Mutating a nanobody against a Bacteroidota N-acetyltransferase

Target, the N-acetyltransferase: MEIEITNNKQNGQFEYRTDEHLAYLAYRMRKKTMFFMHTKVPDELAGQGIASALASTALNYAKEKKYQIAVMCPFVSGYVEKHPEWHELYDDEYHEHFRKPRRP

Starting nanobody, numbered sequentially: QVQLVESGGGSVQAGGSLRLSCAASGVTDNIFLMGWFRQAPGKQREFVAAILWSTGTTYYADSVKGRFTITRDNAKNTMYLQMDSLKPEDTAVYYCNALLDGPGGELDDYWGQGTQVTVSS

Predicted starting complex, target first:
């Protein structure tokens, strides 16, 4: 089974869409830095590797575009910690400081 | 047009406190992230703290964690930086930064003029 991820640039998110459900990884662009905001996978789609597919697709896209990344999303943060090859994409100004957010 | 105005800077003895403010005007409910950066003479500008406008989630440089607190007032489009236990190493010009949502998921970047903070030993 192939998990097809599309990039919805109008809404700033990578998506996996079925007839009934939507999973996504939201992002924003600042010049050549991609901010990964949050990942949402509905319970109905859980356990199928969709969140990992969203993360890997988004990271490969940033690499291909030569973007830097700033990871605010907890899921993507955990993903890149397990895959250190992505650390070379880190933004100089923001990334280091977004890894450990404080919740209100 | 968007303007960021910092205030609250000044001189204080080590161990003292200051409270910085940054008011954003000309915004249309589109603030994504606001933050503080600082630049000491002869050094590169460095990140201090940021707050995600929609959720209030905060982020801090390790060098200020536990001593500085960033907050926001949504109604006034204003953020604050409470700076406690100040050290001479905190001496710098502090800049307000705002990232505003623009078309197509693009963020527009704005900077204030800066406010001087001087901490004497």
């Amino acid at each position: 089974m192939e998990i097809e991820i599309t990039n919805n640039k109008q809404n700033g998110q990578f998506e996996y869409r079925t007839d009934e459900h939507l999973a996504y990884l939201a992002y924003r662009m600042r010049k050549k830095t991609m901010f990964f905001m949050h990942t949402k996978v509905p319970d109905e789609l859980a356990g199928q590797g969709i969140a990992s597919a969203l993360a890997s697709t988004a990271l490969n896209y940033a690499k291909e575009k030569k973007y830097q990344i700033a990871v605010m999303c907890p899921f993507v943060s955990g993903y890149v910690e397990k895959h250190p090859e992505w650390h070379e994409l880190y933004d100089d100004e923001y990334h280091e400081h977004f890894r450990k957010p404080r919740r209100p | 047009q968007v303007q960021l105005v910092e205030s609250g800077g000044g001189s204080v003895q080590a161990g003292g406190s200051l409270r910085l403010s940054c008011a954003a005007s000309g915004v249309t409910d589109n603030i994504f992230l606001m933050g503080w950066f600082r630049q000491a003479p002869g050094k590169q500008r460095e990140f201090v703290a940021a707050i995600l406008w929609s959720t209030g989630t905060t982020y801090y440089a390790d060098s200020v964690k536990g001593r500085f607190t960033i907050t926001r007032d949504n109604a006034k489009n204003t953020m604050y930086l409470q700076m406690d236990s100040l050290k001479p190493e905190d001496t710098a010009v502090y800049y307000c930064n705002a990232l505003l949502d623009g078309p197509g998921g693009e963020l527009d970047d704005y900077w204030g003029q800066g406010t001087q903070v001087t901490v004497s030993s």

All structures and binding outcomes here are computed rather than measured.

The first variant makes L52Y and L99R in the starting nanobody, our initial reference. In CDR2, L52 rests against target M37 and M72; in CDR3, L99 meets target R30 and F35. Would binding suffer?

Prediction: Yes, severely. No reliable pose emerges. Tyrosine may be too bulky, or arginine repelled by target R30, but the pair cannot be separated.

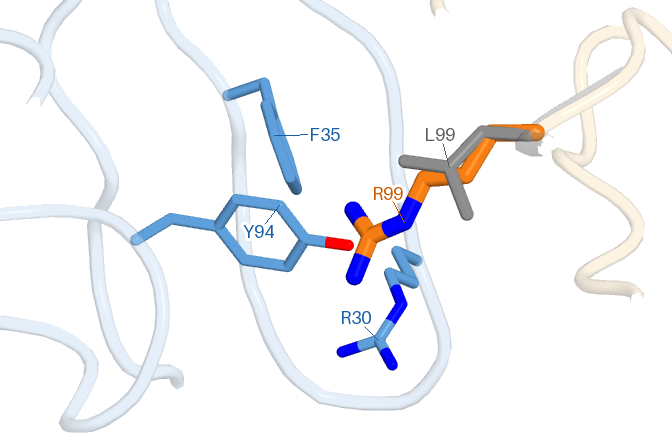
L99R overlaid on the earlier pose near target R30, F35 and Y94, with the old side chain gray, the new one orange and target residues blue. Only one of the repeated predictions is pictured each time, with dashes for its possible hydrogen bonds; the text follows the consensus of the predictions, so the two can differ.

Next come T58M in CDR2 and D109R in CDR3. T58 shares a backbone hydrogen bond with target R102, and D109 forms a salt bridge with target R30. Is there any binding benefit?

Prediction: Yes, a large one, and this becomes the reference. M58 keeps the backbone bond and adds side-chain packing on R102. R109 lies against R30 despite their like charges, forming a salt bridge with target E93 and a hydrogen bond to Y94. Either mutation's longer reach could explain the gain.

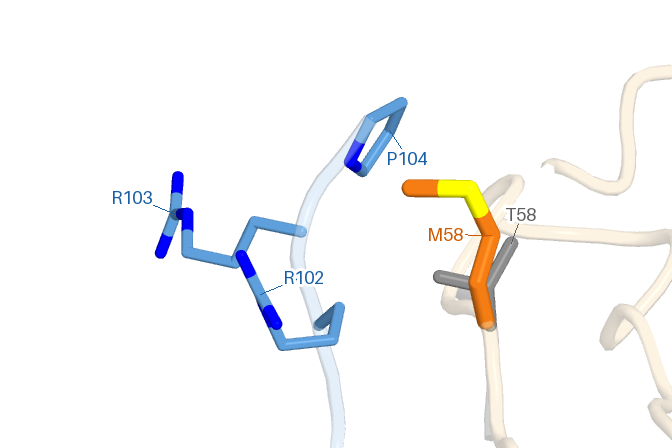
T58M with target R102, R103 and P104.

Consider D29S and E106K. In CDR1, D29 has no lasting target contact, while E106 in CDR3 leans on target M29. How should this variant rank for binding?

Prediction: Above the reference, which it replaces. S29 makes no lasting contact either, and K106 only grazes M29, so the contacts leave the gain unexplained.

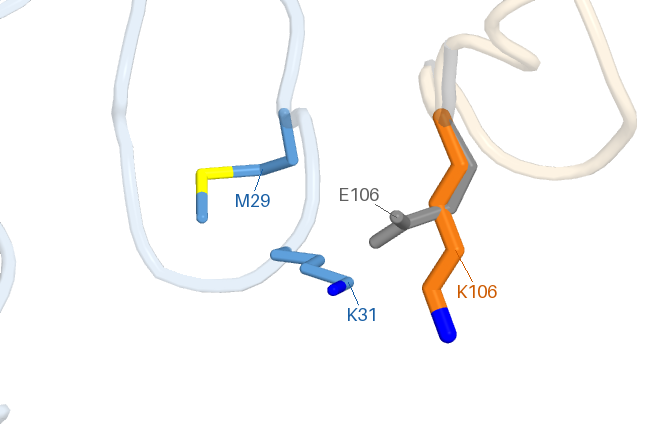
E106K with target M29 and K31.

Y59 in CDR2 nestles among target M72, H97, F98 and P101, and G105 in CDR3 hydrogen-bonds to target M29, backbone to backbone. What are Y59F and G105A likely to do to binding?

Prediction: Likely nothing, so the reference stays. All those contacts survive, suggesting that the ring at 59 does the packing, though small opposing effects could cancel.

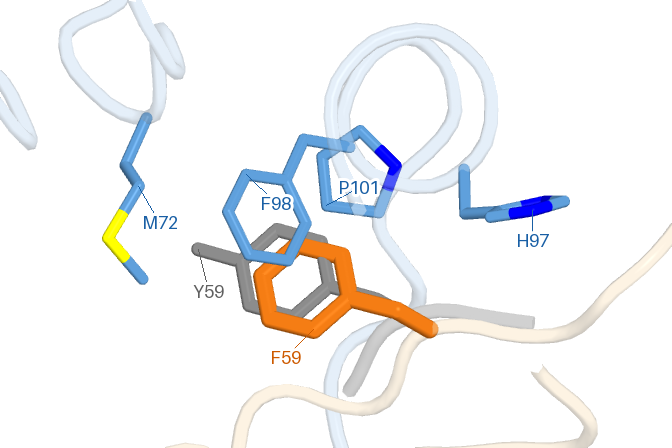
Y59F with target M72, H97, F98 and P101.

In CDR3, N97 lightly touches target Y94, as K106 does target M29. Would N97F with K106R raise or lower binding?

Prediction: Lower it sharply, with no dependable pose. Lysine to arginine is conservative, so the bulky ring at 97 is the likelier cause.

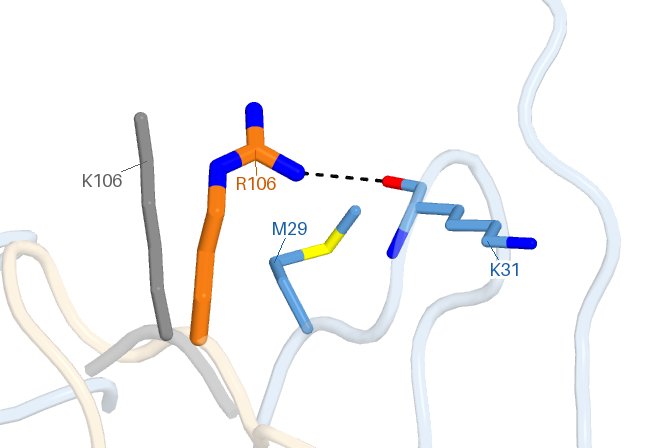
K106R with target M29 and K31.

G104 in CDR3 brushes target K9 and Q10, and K106 brushes target M29. If G104H and K106I were made, would binding suffer?

Prediction: No, it would hold steady, and the reference is unchanged. Both new residues remain at the fringe of the interface, which probably explains the tolerance.

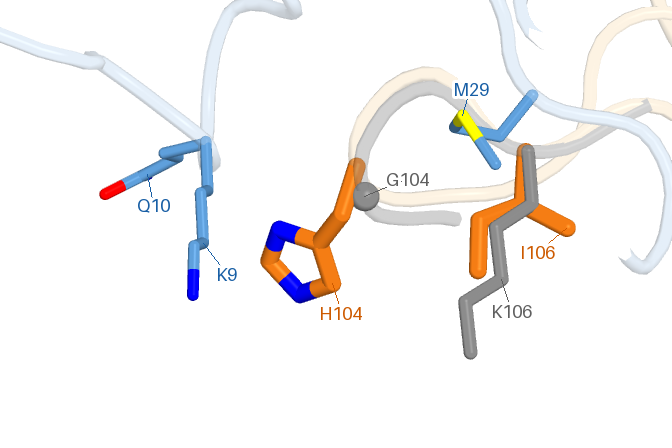
G104H and K106I with target K9, Q10 and M29.

M58 holds target R102 through both backbone and side chain. Does M58F bring any binding benefit?

Prediction: None; it is a liability. F58 keeps both interactions and also reaches target R103 and P104, so the contacts do not explain the decline. Touching more residues need not mean a better fit.

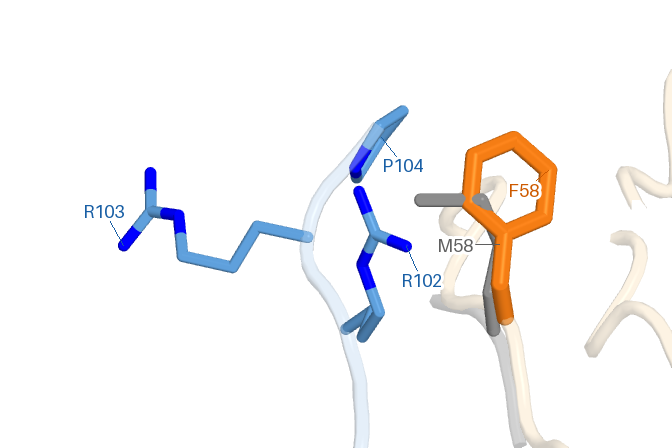
M58F with target R102, R103 and P104.

G105 has its backbone bond to target M29, while R109 engages target R30, E93 and Y94. Where should G105R with R109N rank for binding?

Prediction: Far below the reference. R105 keeps its bond and reaches target N11 and the Q10 backbone, but brings positive charge against R28. N109 loses E93 and Y94 and scarcely meets R30. Repulsion, lost polar bonds or both could be responsible.

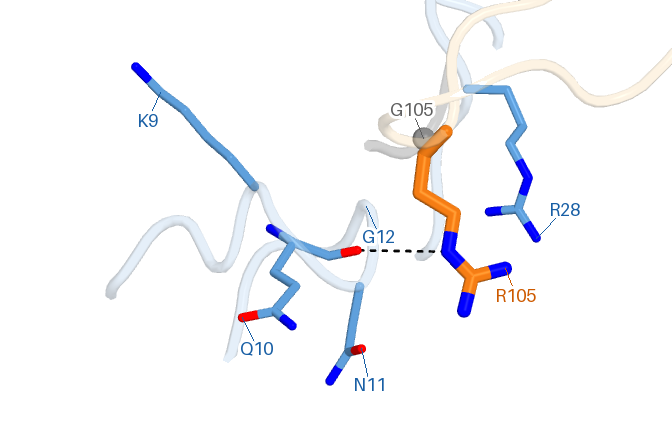
G105R with target K9, Q10, N11, G12 and R28.

F32 in CDR1 covers target R28, F35, M37 and M72, and Y59 sits among target M72, H97, F98 and P101. What is F32L with Y59F likely to do to binding?

Prediction: Likely diminish it greatly; no convincing pose is found. Y59F was tolerated alongside G105A, which points to leucine being a poor substitute for the broad ring at 32.

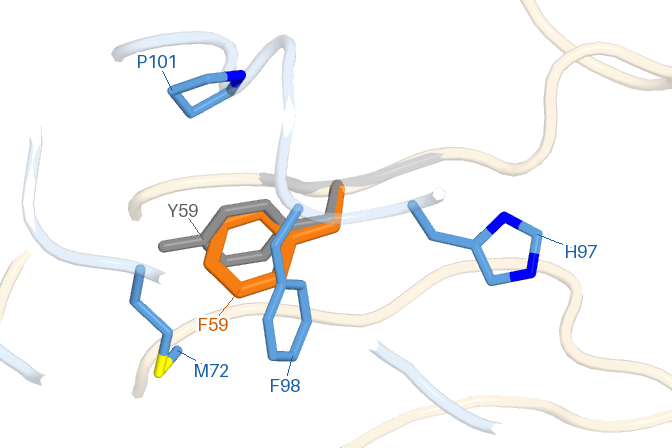
Y59F overlaid on the earlier pose, with target M72, H97, F98 and P101.

L33 in CDR1 contacts target Y94, and L99 contacts target F35. Would L33F with L99I raise or lower binding?

Prediction: Lower it considerably, leaving the pose uncertain. Both replacements are hydrophobic, so shape probably matters at one or both sites.

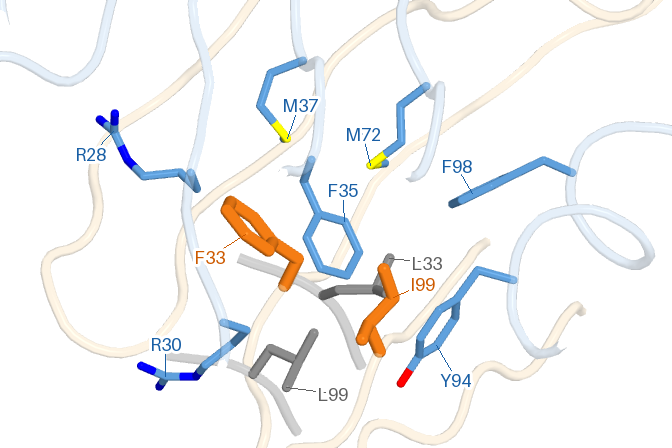
L33F and L99I with target R28, R30, F35, M37, M72, Y94 and F98.

T55 in CDR2 just reaches target P104, and N97 just reaches target Y94. Would binding suffer from T55D with N97F?

Prediction: Yes, badly. D55 still grazes P104, but F97 finds no steady partner. Despite new contacts elsewhere, framework F37 loses target E93 and Y94, and framework F47 also loses Y94. Both N97F variants fare poorly, suggesting that the ring disrupts packing around Y94.

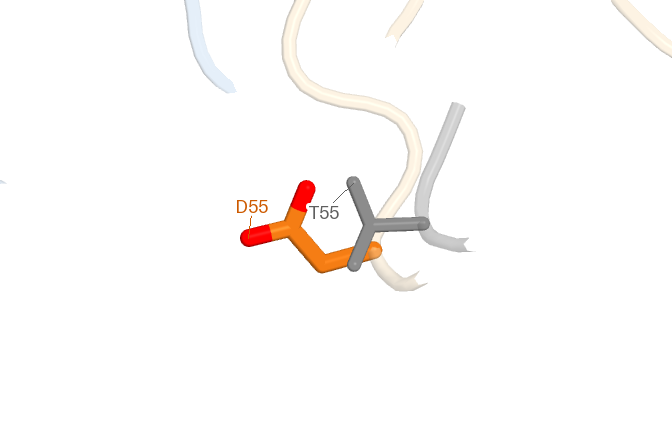
T55D, with no target residue near enough to draw.

G105 contributes a backbone hydrogen bond to target M29. Is there any binding benefit from G105A alone?

Prediction: Yes, and this is the new reference. The bond persists with no added contact; alanine may steady the loop by restricting backbone motion. In hindsight, Y59F may have masked this benefit earlier.

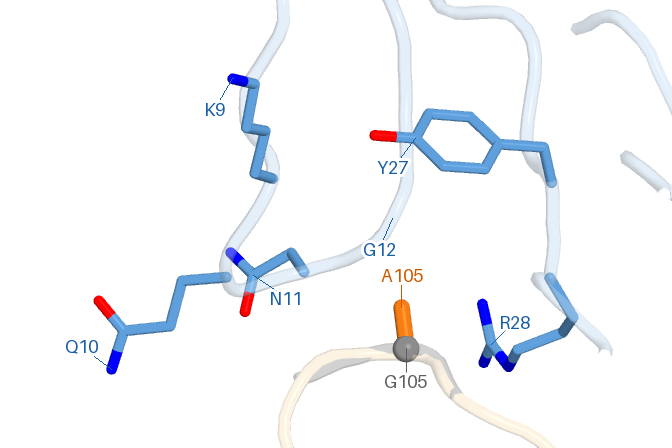
G105A with target K9, Q10, N11, G12, Y27 and R28.

Y59 spans target M72, H97, F98 and P101, whereas D108 in CDR3 skims target R30. How should Y59I with D108E rank for binding?

Prediction: Far below the reference. I59 retains only M72, E108 has no steady contact, and neighboring M58 loses its hold on target R102. The missing ring probably loosens this whole patch, although D108E may contribute.

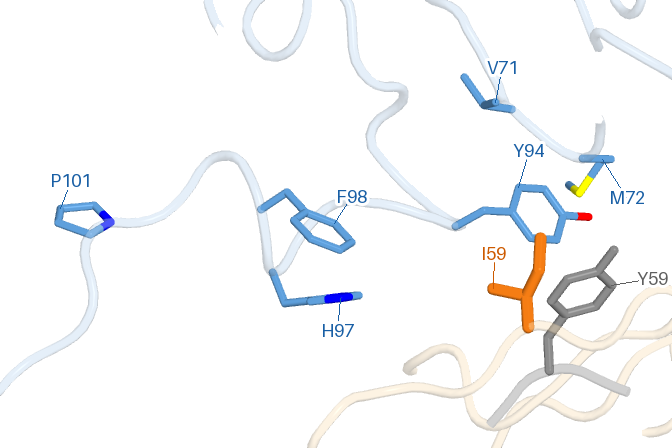
Y59I with target V71, M72, Y94, H97, F98 and P101.

R109 lies along target R30 and bonds with target E93 and Y94. What is R109W likely to do to binding?

Prediction: Likely diminish it drastically, with no trustworthy pose. Tryptophan, like asparagine earlier, cannot form the E93 salt bridge, which suggests that a long, positive side chain matters here.

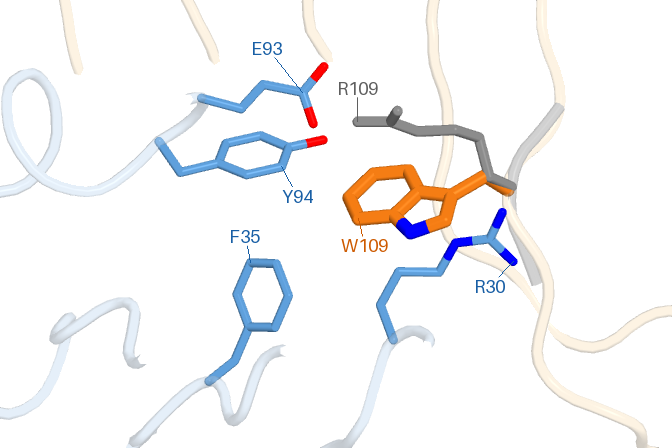
R109W overlaid on the earlier pose, with target R30, F35, E93 and Y94.

L52 touches target M72. L107 in CDR3 lies across target R28, M29, R30 and F35, with a backbone bond to M29. Would L52I with L107H raise or lower binding?

Prediction: Lower it steeply; the complex has no reliable pose. Isoleucine branches closer to the backbone and histidine is more polar, so either could spoil a leucine's fit.

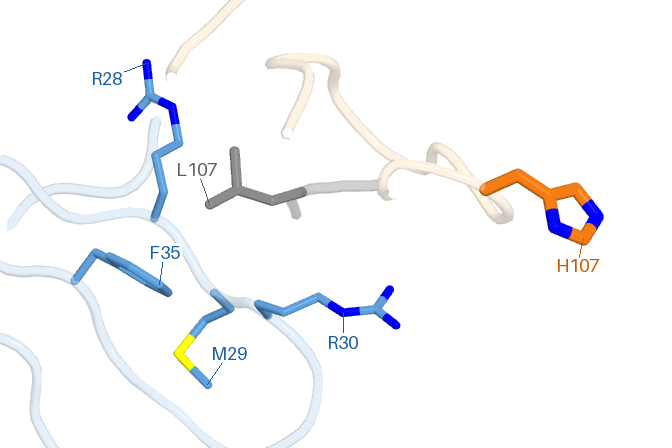
L107H overlaid on the earlier pose, with target R28, M29, R30 and F35.

Y59 is cradled by target M72, H97, F98 and P101, and L99 rests on target F35. With Y59R and L99W, would binding suffer?

Prediction: Yes, heavily, and no clear pose forms. Arginine brings charge into a largely nonpolar patch, while tryptophan may crowd F35.

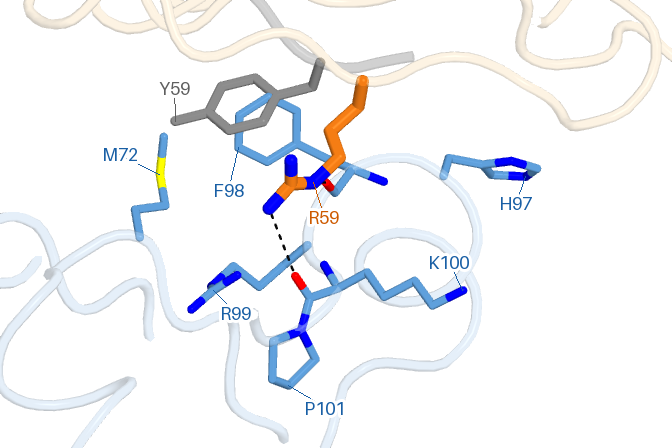
Y59R with target M72, H97, F98, R99, K100 and P101.

L33 and L99 meet the rings of target Y94 and F35, respectively. Do L33I and L99T offer any binding benefit?

Prediction: None; they are a serious liability, again without a dependable pose. Every variant replacing L99 has fared poorly, hinting that leucine's shape suits the site, though each carried a second mutation.

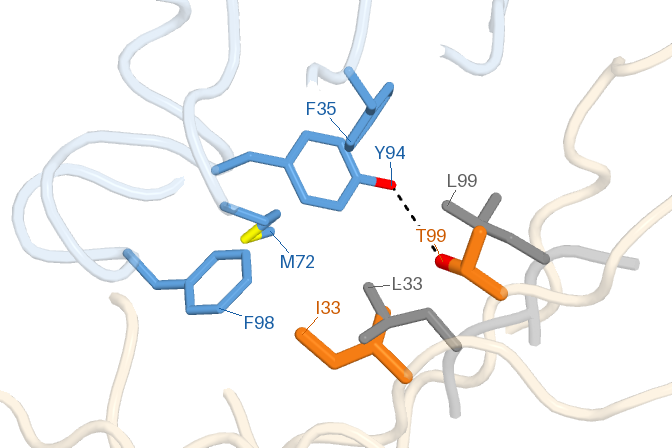
L33I and L99T with target F35, M72, Y94 and F98.

D101 in CDR3 forms a salt bridge with target R28, and L107 spans target R28, M29, R30 and F35. Where should D101S with L107E rank for binding?

Prediction: Far below the reference. The pose shifts: S101 only brushes R30, E107 loses steady contact, and binder F32 and L52 leave target M72. New contacts, including a salt bridge from R109 to target D91, apparently cannot replace the lost anchors.

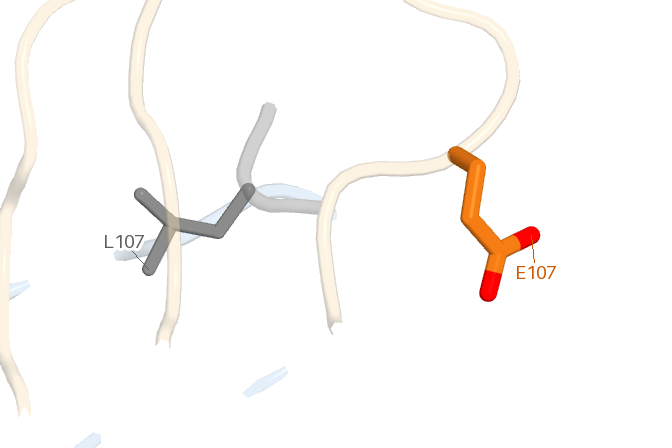
L107E with the old binder overlaid on the new pose, and no target residue near enough to draw.

The best design overall carries D29S, T58M, G105A, E106K and D109R, and is predicted to bind far better than the starting nanobody.

Final sequence: QVQLVESGGGSVQAGGSLRLSCAASGVTSNIFLMGWFRQAPGKQREFVAAILWSTGTMYYADSVKGRFTITRDNAKNTMYLQMDSLKPEDTAVYYCNALLDGPGAKLDRYWGQGTQVTVSS

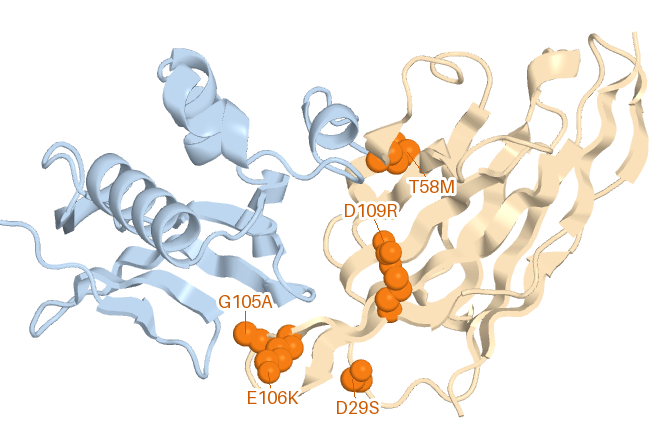
The final complex, with the target pale blue, the binder pale orange and side chains that differ from the start as orange spheres.

For this target, the predictions favor aromatic rings at binder 32, over target R28, F35, M37 and M72, and at 59, among target M72, H97, F98 and P101. They favor keeping leucines at 33, 52, 99 and 107, although these were only changed in pairs. Framework F37 and F47 pack around target Y94, which also accepts contact from the small, polar N97.

Charge is favored where it has a partner: aspartate at 101 for target R28, and arginine at 109 for target E93. Backbone bonds from binder 105 and 107 to target M29, and from 58 to target R102, complete the modelled interface, with alanine preferred at 105 and methionine at 58. Peripheral positions 104 and 106 appear more permissive.

The predictions argue against phenylalanine at 58 or 97, losing the ring at 32 or 59, removing the charge at 109, and polar replacements at 99 or 107.